How does an antibody grip a surface that is charged in one place and oily right beside it? Charged groups need partners to replace the water they lose, while hydrocarbon needs a snug cover. That is the problem posed by our target, the N-terminal MTTase domain of the ribosomal protein uS12 methylthiotransferase RimO from Syntrophobacter fumaroxidans.

Here is the target: KSAALVSLGCAKNLVDSESMVSQLIELGYEMTPEVSQAALILVNTCGFLESAVRESIDTVLQLAGYKASGSCEKLVVAGCMVQRYGKKLLGLLPEVDLFLGTSHCHALKSFIRDHEA

And here is the starting antibody Fv: VH: EVQLVESGGGLVQPGRSLRLSCTASGFTFRSYGMDWVRQAPGKGLEWVAEIGNKKLSYHTEYAESVKGRFTISRDDSKSIVYLQMNSLRTEDTALYYCTRYPYPFSPNIPPGDGGVWGKGTTVTVSS VL: DIQMTQSPSSVSASVGDRVTITCRASQSIGDLLNWYQQKPGKAPKLLIYKASSLQSGVPSRFSGSGSGTDFTLTISSLQPEDFASYFCQQRDGYGSTFGGGTKVEME

Predicted structure:
């Protein structure tokens, strides 16, 4: 299975992205730059500015289209936006399967396994 | 009927541990976040801990007064939320309520449907 | 950490009085504020959610207003069953904070 990383605009989340990518590889995903072909799309978000948050929400909504018209089986949103806005995102982004704040990025592998059950 | 029933309270010495349970019924437990809220005798309400649902990665948050000592967890298959309380202090003496909270803007959860509280279970920490 | 400052801490009032209780948040919380009523020996009861939305079964004499940092609960004509304690609660993001409470008691 393939996975794609979409990294939204924040150098501060690079370490978290590397950790999450490593965990996806341990689960047997092959990383691909082709988002439309990925079975799992991981979006690592920035929440530094309000305009960045709006752009992140818009990007996630666009990527959610691949669950209907593409190969996407899981849409995962992580990072600063999730850490800051938490449960507000659940209603705004109903297509997202999993939200991970920055405090939970290390446990992505564990959460992906639980979702497969 | 939506119900939350707390149990596990009691009298314990400082430094000891207790585990509270809250059994939920009458609603789709896995769709809600859950809180513990306590009230010391004659005092106001103090939020203690929260745990999100599965989509929120079971995200937990704690009041500063309990961080590092208390752990909230949940078992969606049994519809139970737990509060593991370690290193108890006399200041933890309170009536502990379990409550569910609504997720605003959730399309599957009506607005205002999250105002359900249990009756509480009493924890007394005394030498 | 978002602090909620609730005032007054108590109010003495008579049946028929208009009672106003305020909460101020230390930072903007949008409209993510709830109001609860609590009678002695009972669990709190949700009155108002999202600052101004009336919970099902709550009498229309209760109303909430405000957004951002300043919020108000109003009881337009106090009834005997309204003598109780009232608490605001913010739920912006993760975590939560209650105000210190307001005891409404018979004059």
């Amino acid at each position: 299975k393939s996975a794609a990383l979409v990294s939204l605009g924040c150098a501060k989340n690079l370490v978290d992205s590397e950790s999450m990518v490593s965990q996806l590889i341990e689960l047997g995903y092959e990383m691909t730059p082709e988002v439309s072909q990925a079975a799992l799309i991981l979006v690592n978000t920035c929440g530094f500015l309000e305009s960045a948050v709006r752009e992140s929400i818009d990007t996630v909504l666009q990527l959610a289209g691949y669950k209907a018209s593409g190969s996407c089986e899981k849409l995962v949103v992580a990072g600063c936006m999730v850490q800051r806005y938490g449960k507000k995102l659940l209603g705004l982004l109903p297509e997202v399967d999993l939200f991970l704040g920055t405090s939970h990025c290390h446990a992505l592998k564990s959460f992906i396994r639980d979702h497969e059950a | 009927e939506v119900q939350l029933v707390e149990s596990g309270g009691g009298l314990v010495q400082p430094g000891r541990s207790l585990r509270l349970s809250c059994t939920a019924s009458g609603f789709t437990f896995r769709s809600y976040g859950m809180d513990w809220v306590r009230q010391a005798p004659g005092k106001g309400l103090e939020w203690v801990a929260e745990i999100g649902n599965k989509k929120l990665s079971y995200h937990t948050e704690y009041a500063e007064s309990v961080k590092g000592r208390f752990t909230i967890s949940r078992d969606d298959s049994k519809s139970i939320v737990y509060l593991q309380m370690n290193s108890l202090r006399t200041e933890d003496t309170a009536l502990y309520y379990c409550t569910r909270y609504p997720y605003p803007f959730s399309p599957n959860i009506p607005p205002g449907d999250g105002g359900v509280w249990g009756k509480g279970t009493t924890v007394t920490v005394s030498s | 950490d978002i602090q909620m400052t609730q005032s007054p801490s108590s109010v003495s009032a008579s049946v028929g009085d208009r009672v106003t209780i305020t909460c101020r948040a230390s930072q903007s919380i949008g409209d993510l504020l709830n109001w609860y009523q609590q009678k002695p020996g009972k669990a709190p009861k949700l009155l108002i959610y999202k600052a101004s939305s009336l919970q099902s079964g709550v009498p229309s004499r209760f109303s909430g207003s405000g957004s951002g940092t300043d919020f108000t609960l109003t009881i337009s004509s106090l009834q005997p069953e309204d003598f109780a304690s009232y608490f605001c609660q913010q739920r912006d993001g993760y975590g939560s904070t209650f105000g210190g409470g307001t005891k409404v008691e018979m004059e």

Numbering is sequential along each chain, and binder residues are marked heavy or light. Nothing here is measured in a laboratory: the structures are predicted, and each outcome is computed from the modelled interface. We compare every design with the baseline, the best one so far.

## Design 1: heavy Glu50

We begin with tryptophan in place of heavy Glu50, in CDR-H2, and it scores below the baseline. A small acid becomes a bulky ring, but neither the start nor the variant sits reliably on the target, so contacts cannot tell us why.

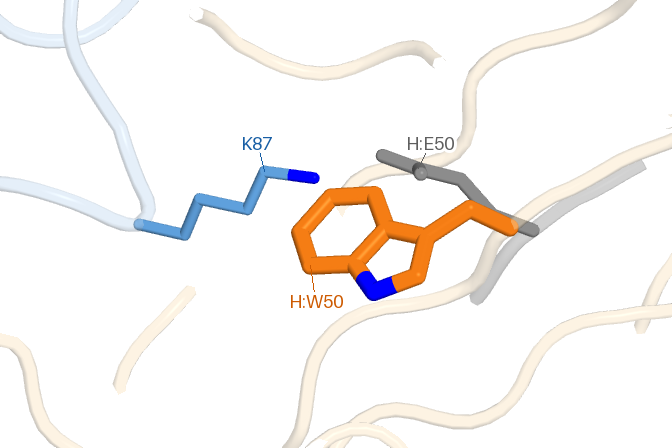
Tryptophan in place of heavy Glu50, with target Lys87; in close-ups the old side chain is gray, the new one orange and target residues blue. The close-ups each come from a single predicted structure, whose polar contacts are dashed; only those that persist from model to model count as bonds in the text.

## Design 2: light Asp92

Tyrosine in place of light Asp92, in CDR-L3, gives a poorer predicted binder. Losing a negative charge could matter, though with both placements uncertain, that is only a guess.

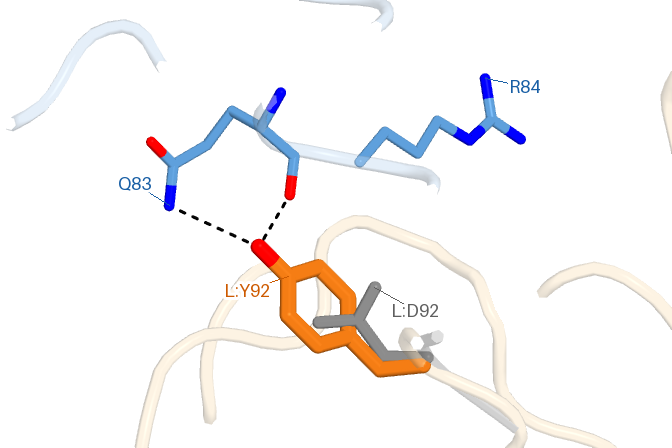
Tyrosine in place of light Asp92, with target Gln83 and Arg84, the old binder laid onto the new pose.

## Design 3: heavy Lys55

Methionine in place of heavy Lys55, in CDR-H2, is expected to hurt. Methionine keeps a long, flexible chain but lacks the charged tip. We have no trustworthy contacts to compare.

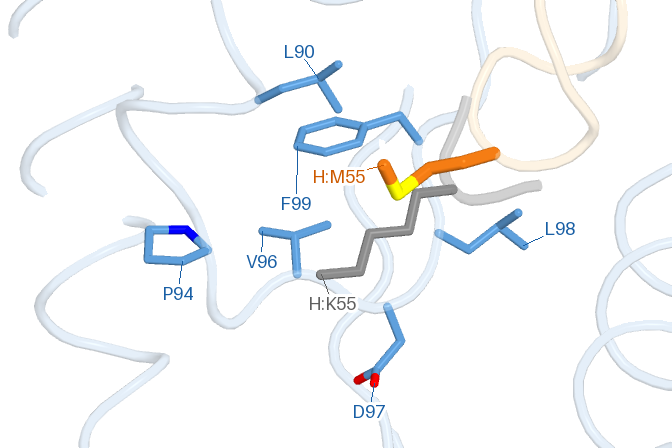
Methionine in place of heavy Lys55, with target Leu90, Val96, Asp97 and Phe99.

## Design 4: heavy Ser57

With lysine in place of heavy Ser57, in the same loop, the design scores below the baseline. A compact hydroxyl gives way to a long cation, and the modelled complex is too uncertain to separate size from charge.

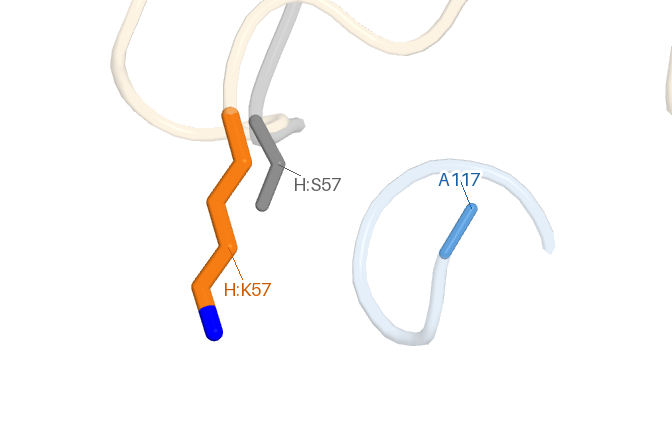
Lysine in place of heavy Ser57, with target Ala117, the old binder laid onto the new pose.

## Design 5: heavy His59

Next comes glycine in place of heavy His59, a poorer predicted binder. The mutation removes a polar ring and may loosen CDR-H2, but no dependable structure shows which matters.

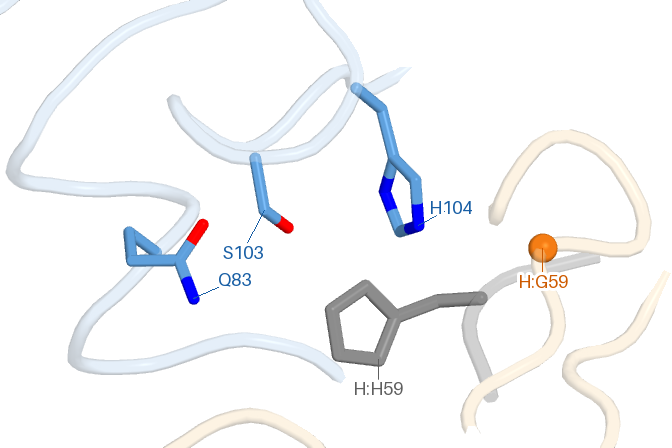
Glycine in place of heavy His59, with target Gln83, Ser103 and His104.

## Design 6: heavy Lys55

Isoleucine in place of heavy Lys55 scores below the baseline, again without a settled placement. Both a branched and an unbranched nonpolar residue now trail lysine, which suggests that its amine contributes something.

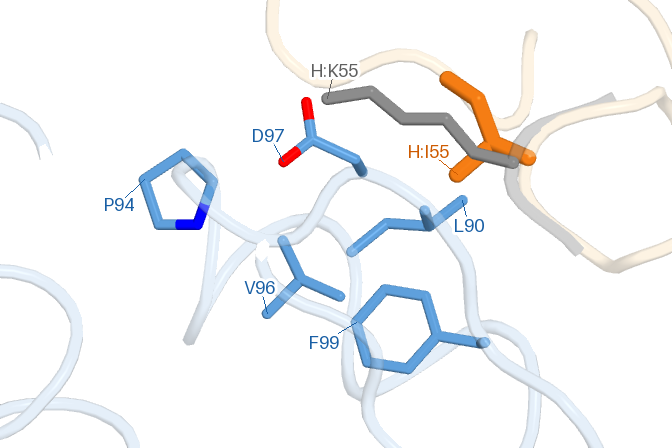
Isoleucine in place of heavy Lys55, with target Leu90, Val96, Asp97 and Phe99.

## Design 7: heavy Lys55 and Ser57

Aspartate in place of heavy Lys55, together with valine in place of heavy Ser57, is expected to hurt. One mutation reverses a charge and the other removes a hydroxyl. We cannot divide the blame or read reliable contacts, and the start remains our baseline.

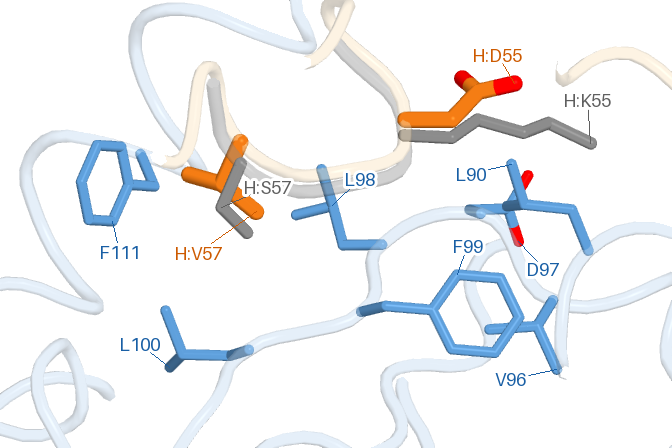
Valine in place of heavy Ser57 and aspartate in place of heavy Lys55, with target Leu90, Asp97, Phe99 and Phe111.

## Design 8: light Gly93

Glutamine in place of light Gly93, in CDR-L3, scores about level with the baseline. This variant does have a readable interface. The glutamine hydrogen-bonds to the backbone of target Arg84 and rests against target Tyr85 and Lys88, while its own backbone bonds to target Lys87. These plausible contacts bring no clear advantage, so we keep glycine.

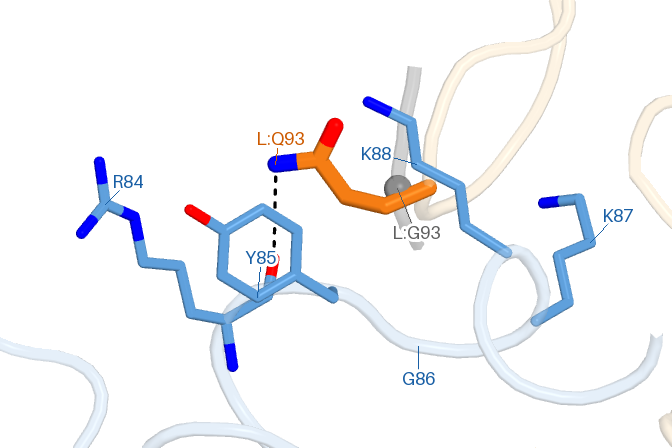
Glutamine in place of light Gly93, with target Arg84, Tyr85, Lys87 and Lys88.

## Design 9: heavy Gly52

Glutamine in place of heavy Gly52, in CDR-H2, makes a far better predicted binder and becomes the baseline. The antibody now has a well-defined position, yet the glutamine only grazes target Lys87. So faint a contact hardly explains so large a gain. Perhaps replacing a flexible glycine steadies the loop and lets its neighbours engage.

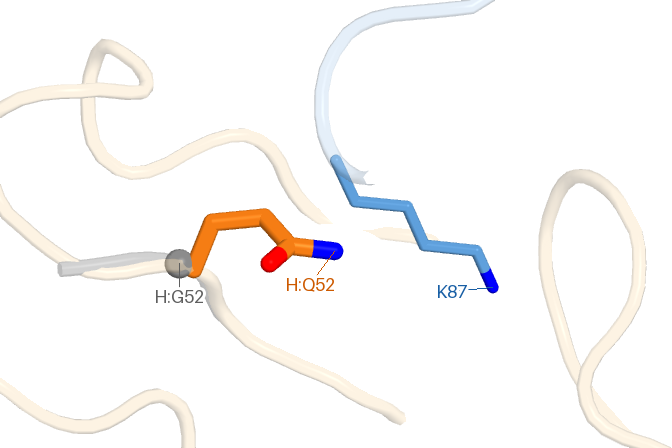
Glutamine in place of heavy Gly52, with target Lys87.

## Design 10: heavy Asn53 and light Gly93

Now take phenylalanine in place of heavy Asn53 and aspartate in place of light Gly93. The pair scores below the new baseline. In CDR-H2, the ring lies against target Leu90, which asparagine only brushes. In CDR-L3, the backbone hydrogen bond to target Lys87 disappears, and aspartate merely skims that lysine and target Arg84.

Elsewhere, heavy Lys55 gains packing with target Phe99, and heavy Phe105 with target Lys87, but heavy Tyr103 loses its packing against target Leu90. The losses may outweigh the gains, though neither mutation is tested alone.

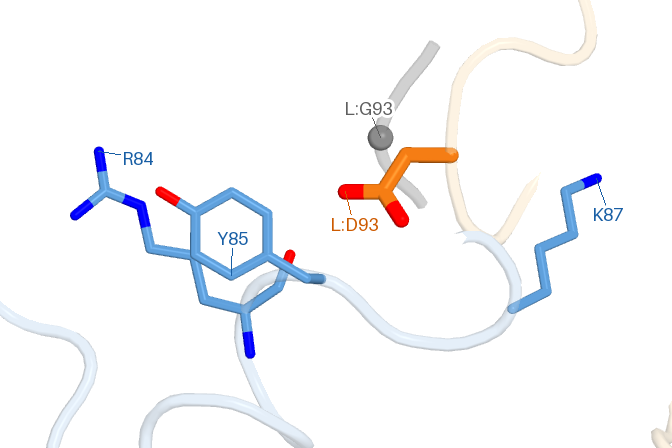
Aspartate in place of light Gly93, with target Arg84, Tyr85 and Lys87.

## Design 11: heavy Leu56 and light Tyr94

Phenylalanine in place of heavy Leu56, with arginine in place of light Tyr94, gives a far poorer predicted binder. In the baseline, the CDR-H2 leucine nestles among target Lys87, Leu90 and Phe99. The CDR-L3 tyrosine leans on target Gln83 and hydrogen-bonds to the backbone of target Val82 and Gln83.

The variant has no reliable placement. The larger ring might crowd the leucine's niche, or arginine might be repelled by this basic stretch of the target. Either or both could be responsible.

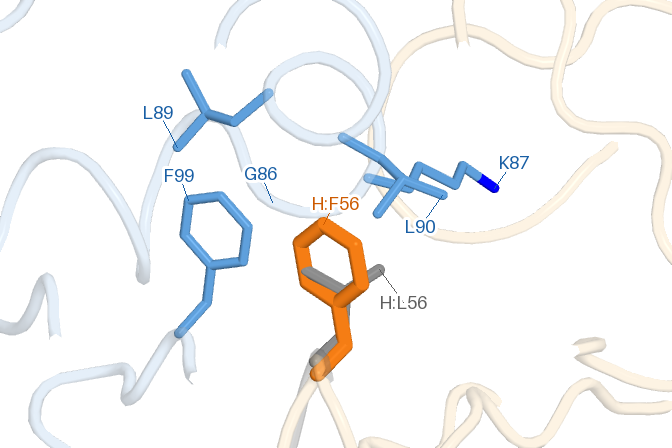
Phenylalanine in place of heavy Leu56, with target Lys87, Leu90 and Phe99.

## Design 12: heavy Tyr103

Histidine in place of heavy Tyr103, in CDR-H3, is expected to hurt badly. Tyrosine covers target Lys87 and Leu90, whereas with histidine the whole complex becomes uncertain. A smaller, more polar ring is probably a poor cover for the leucine and the lysine's hydrocarbon stem.

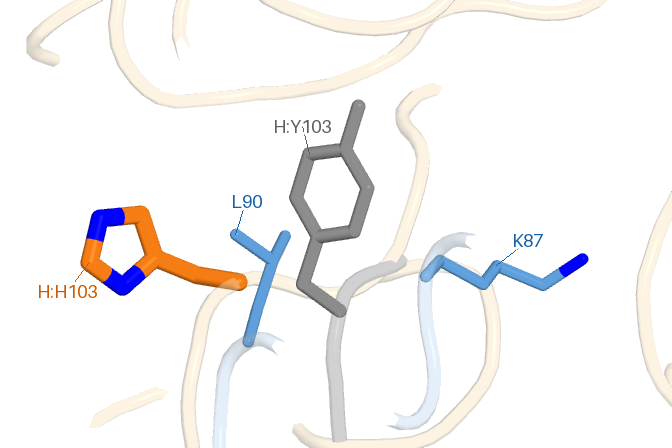
Histidine in place of heavy Tyr103, with target Lys87 and Leu90.

## Design 13: light Leu32

With aspartate in place of light Leu32, in CDR-L1, the design scores above the baseline. Leucine scarcely reaches target Lys88, while aspartate forms a salt bridge with it. Giving that charge a partner is the likely benefit, and we carry the mutation forward alongside heavy Gln52.

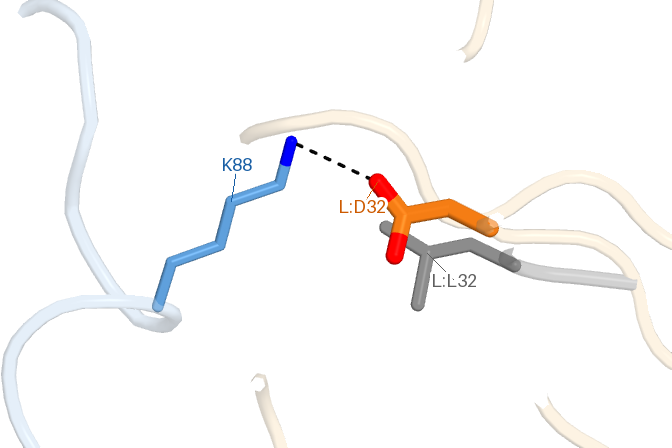
Aspartate in place of light Leu32, with target Lys88.

## Design 14: heavy Lys55

Aspartate in place of heavy Lys55, this time alone, scores far below the baseline. The lysine lies along target Leu90 and Asp97, hydrogen-bonds to the backbone of target Val96, and pairs its own backbone with that of target Phe99. With aspartate, the placement is no longer dependable.

We can infer a need for both reach and a hydrogen-bond donor. Methionine and isoleucine lack the donor too, and aspartate is also short and may be repelled by target Asp97.

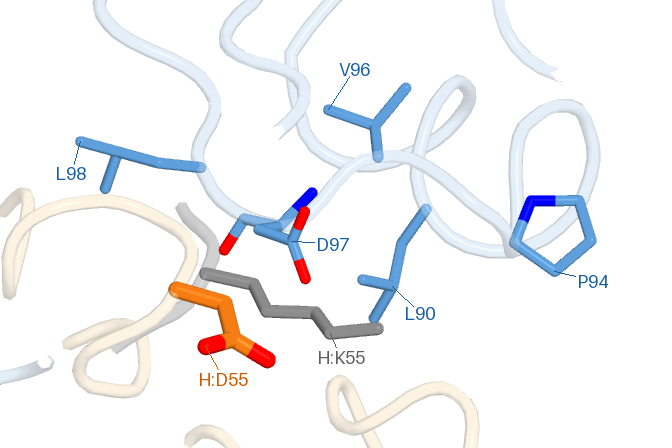
Aspartate in place of heavy Lys55, with target Leu90, Val96 and Asp97, the variant laid onto the earlier design's pose.

## Design 15: heavy Lys54 and light Asp92

Phenylalanine in place of heavy Lys54, plus glutamate in place of light Asp92, leaves predicted binding essentially unchanged. The CDR-H2 lysine brushes target Leu98, Phe111, Asp114 and His115, whereas the ring settles against that histidine. Glutamate keeps aspartate's salt bridge to target Lys88 and adds packing there, and heavy Pro107 comes to rest on target Gly91. Preserving the charge pair may be why little changes. Neither mutation is kept.

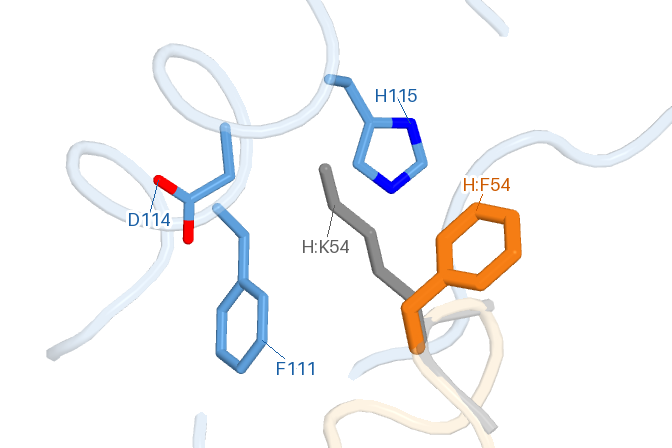
Phenylalanine in place of heavy Lys54, with target Phe111, Asp114 and His115.

## Design 16: heavy Gly33 and Phe105

Glutamine in place of heavy Gly33, with proline in place of heavy Phe105, is expected to help, and both join the baseline. In CDR-H1, glycine has no lasting contact, while glutamine hydrogen-bonds to target Lys87. In CDR-H3, proline gives up phenylalanine's packing against target Lys88 and Leu92. The new bond may outweigh that loss, or proline may usefully stiffen the loop, but we cannot credit either alone.

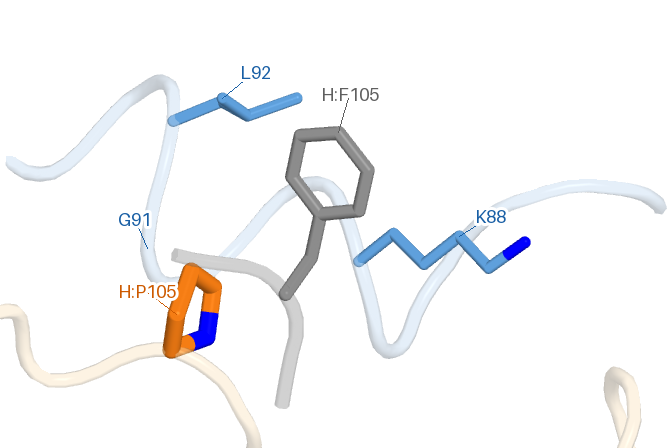
Proline in place of heavy Phe105, with target Lys88, Gly91 and Leu92.

## What this target wants

The best design overall carries heavy Gln33, Gln52 and Pro105 with light Asp32, and it is a far better predicted binder than the start.

Here is its sequence: VH: EVQLVESGGGLVQPGRSLRLSCTASGFTFRSYQMDWVRQAPGKGLEWVAEIQNKKLSYHTEYAESVKGRFTISRDDSKSIVYLQMNSLRTEDTALYYCTRYPYPPSPNIPPGDGGVWGKGTTVTVSS VL: DIQMTQSPSSVSASVGDRVTITCRASQSIGDDLNWYQQKPGKAPKLLIYKASSLQSGVPSRFSGSGSGTDFTLTISSLQPEDFASYFCQQRDGYGSTFGGGTKVEME

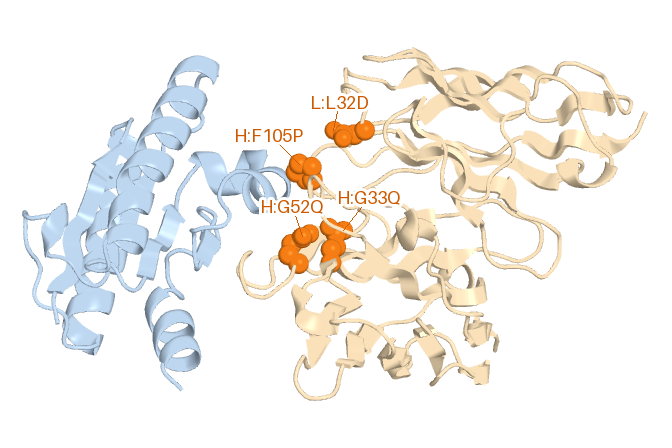
The whole final complex, with the target pale blue, the binder pale orange and side chains that differ from the start as orange spheres.

The predictions favor giving the target's helical lysines suitable partners. Target Lys87 is flanked by heavy Gln52, heavy Tyr101 and light Tyr94, and hydrogen-bonds to heavy Gln33 and the backbone of light Gly93, although light Arg91 leaves a like charge nearby. Target Lys88 is served by an acid at light position 32.

Around target Leu90 and the strand bearing target Phe99, they favor fitted packing and backbone hydrogen bonds: tyrosine's broad ring at heavy 103, leucine at heavy 56, and lysine's long stem and amine at heavy 55. The small hydroxyl of heavy Ser57 bonds to that strand's backbone, while heavy Tyr58 meets target Phe111 and heavy His59 bonds to target His104.

They disfavor acidic or nonpolar replacements at heavy 55, histidine at heavy 103, tryptophan at heavy 50, lysine at heavy 57, glycine at heavy 59 and tyrosine at light 92. Phenylalanine at heavy 56 with arginine at light 94 is disfavored as a pair, as is phenylalanine at heavy 53 with aspartate at light 93. Overall, the predictions favor polar partners for the target's lysines and a close-fitting cover for the oily patch beside them.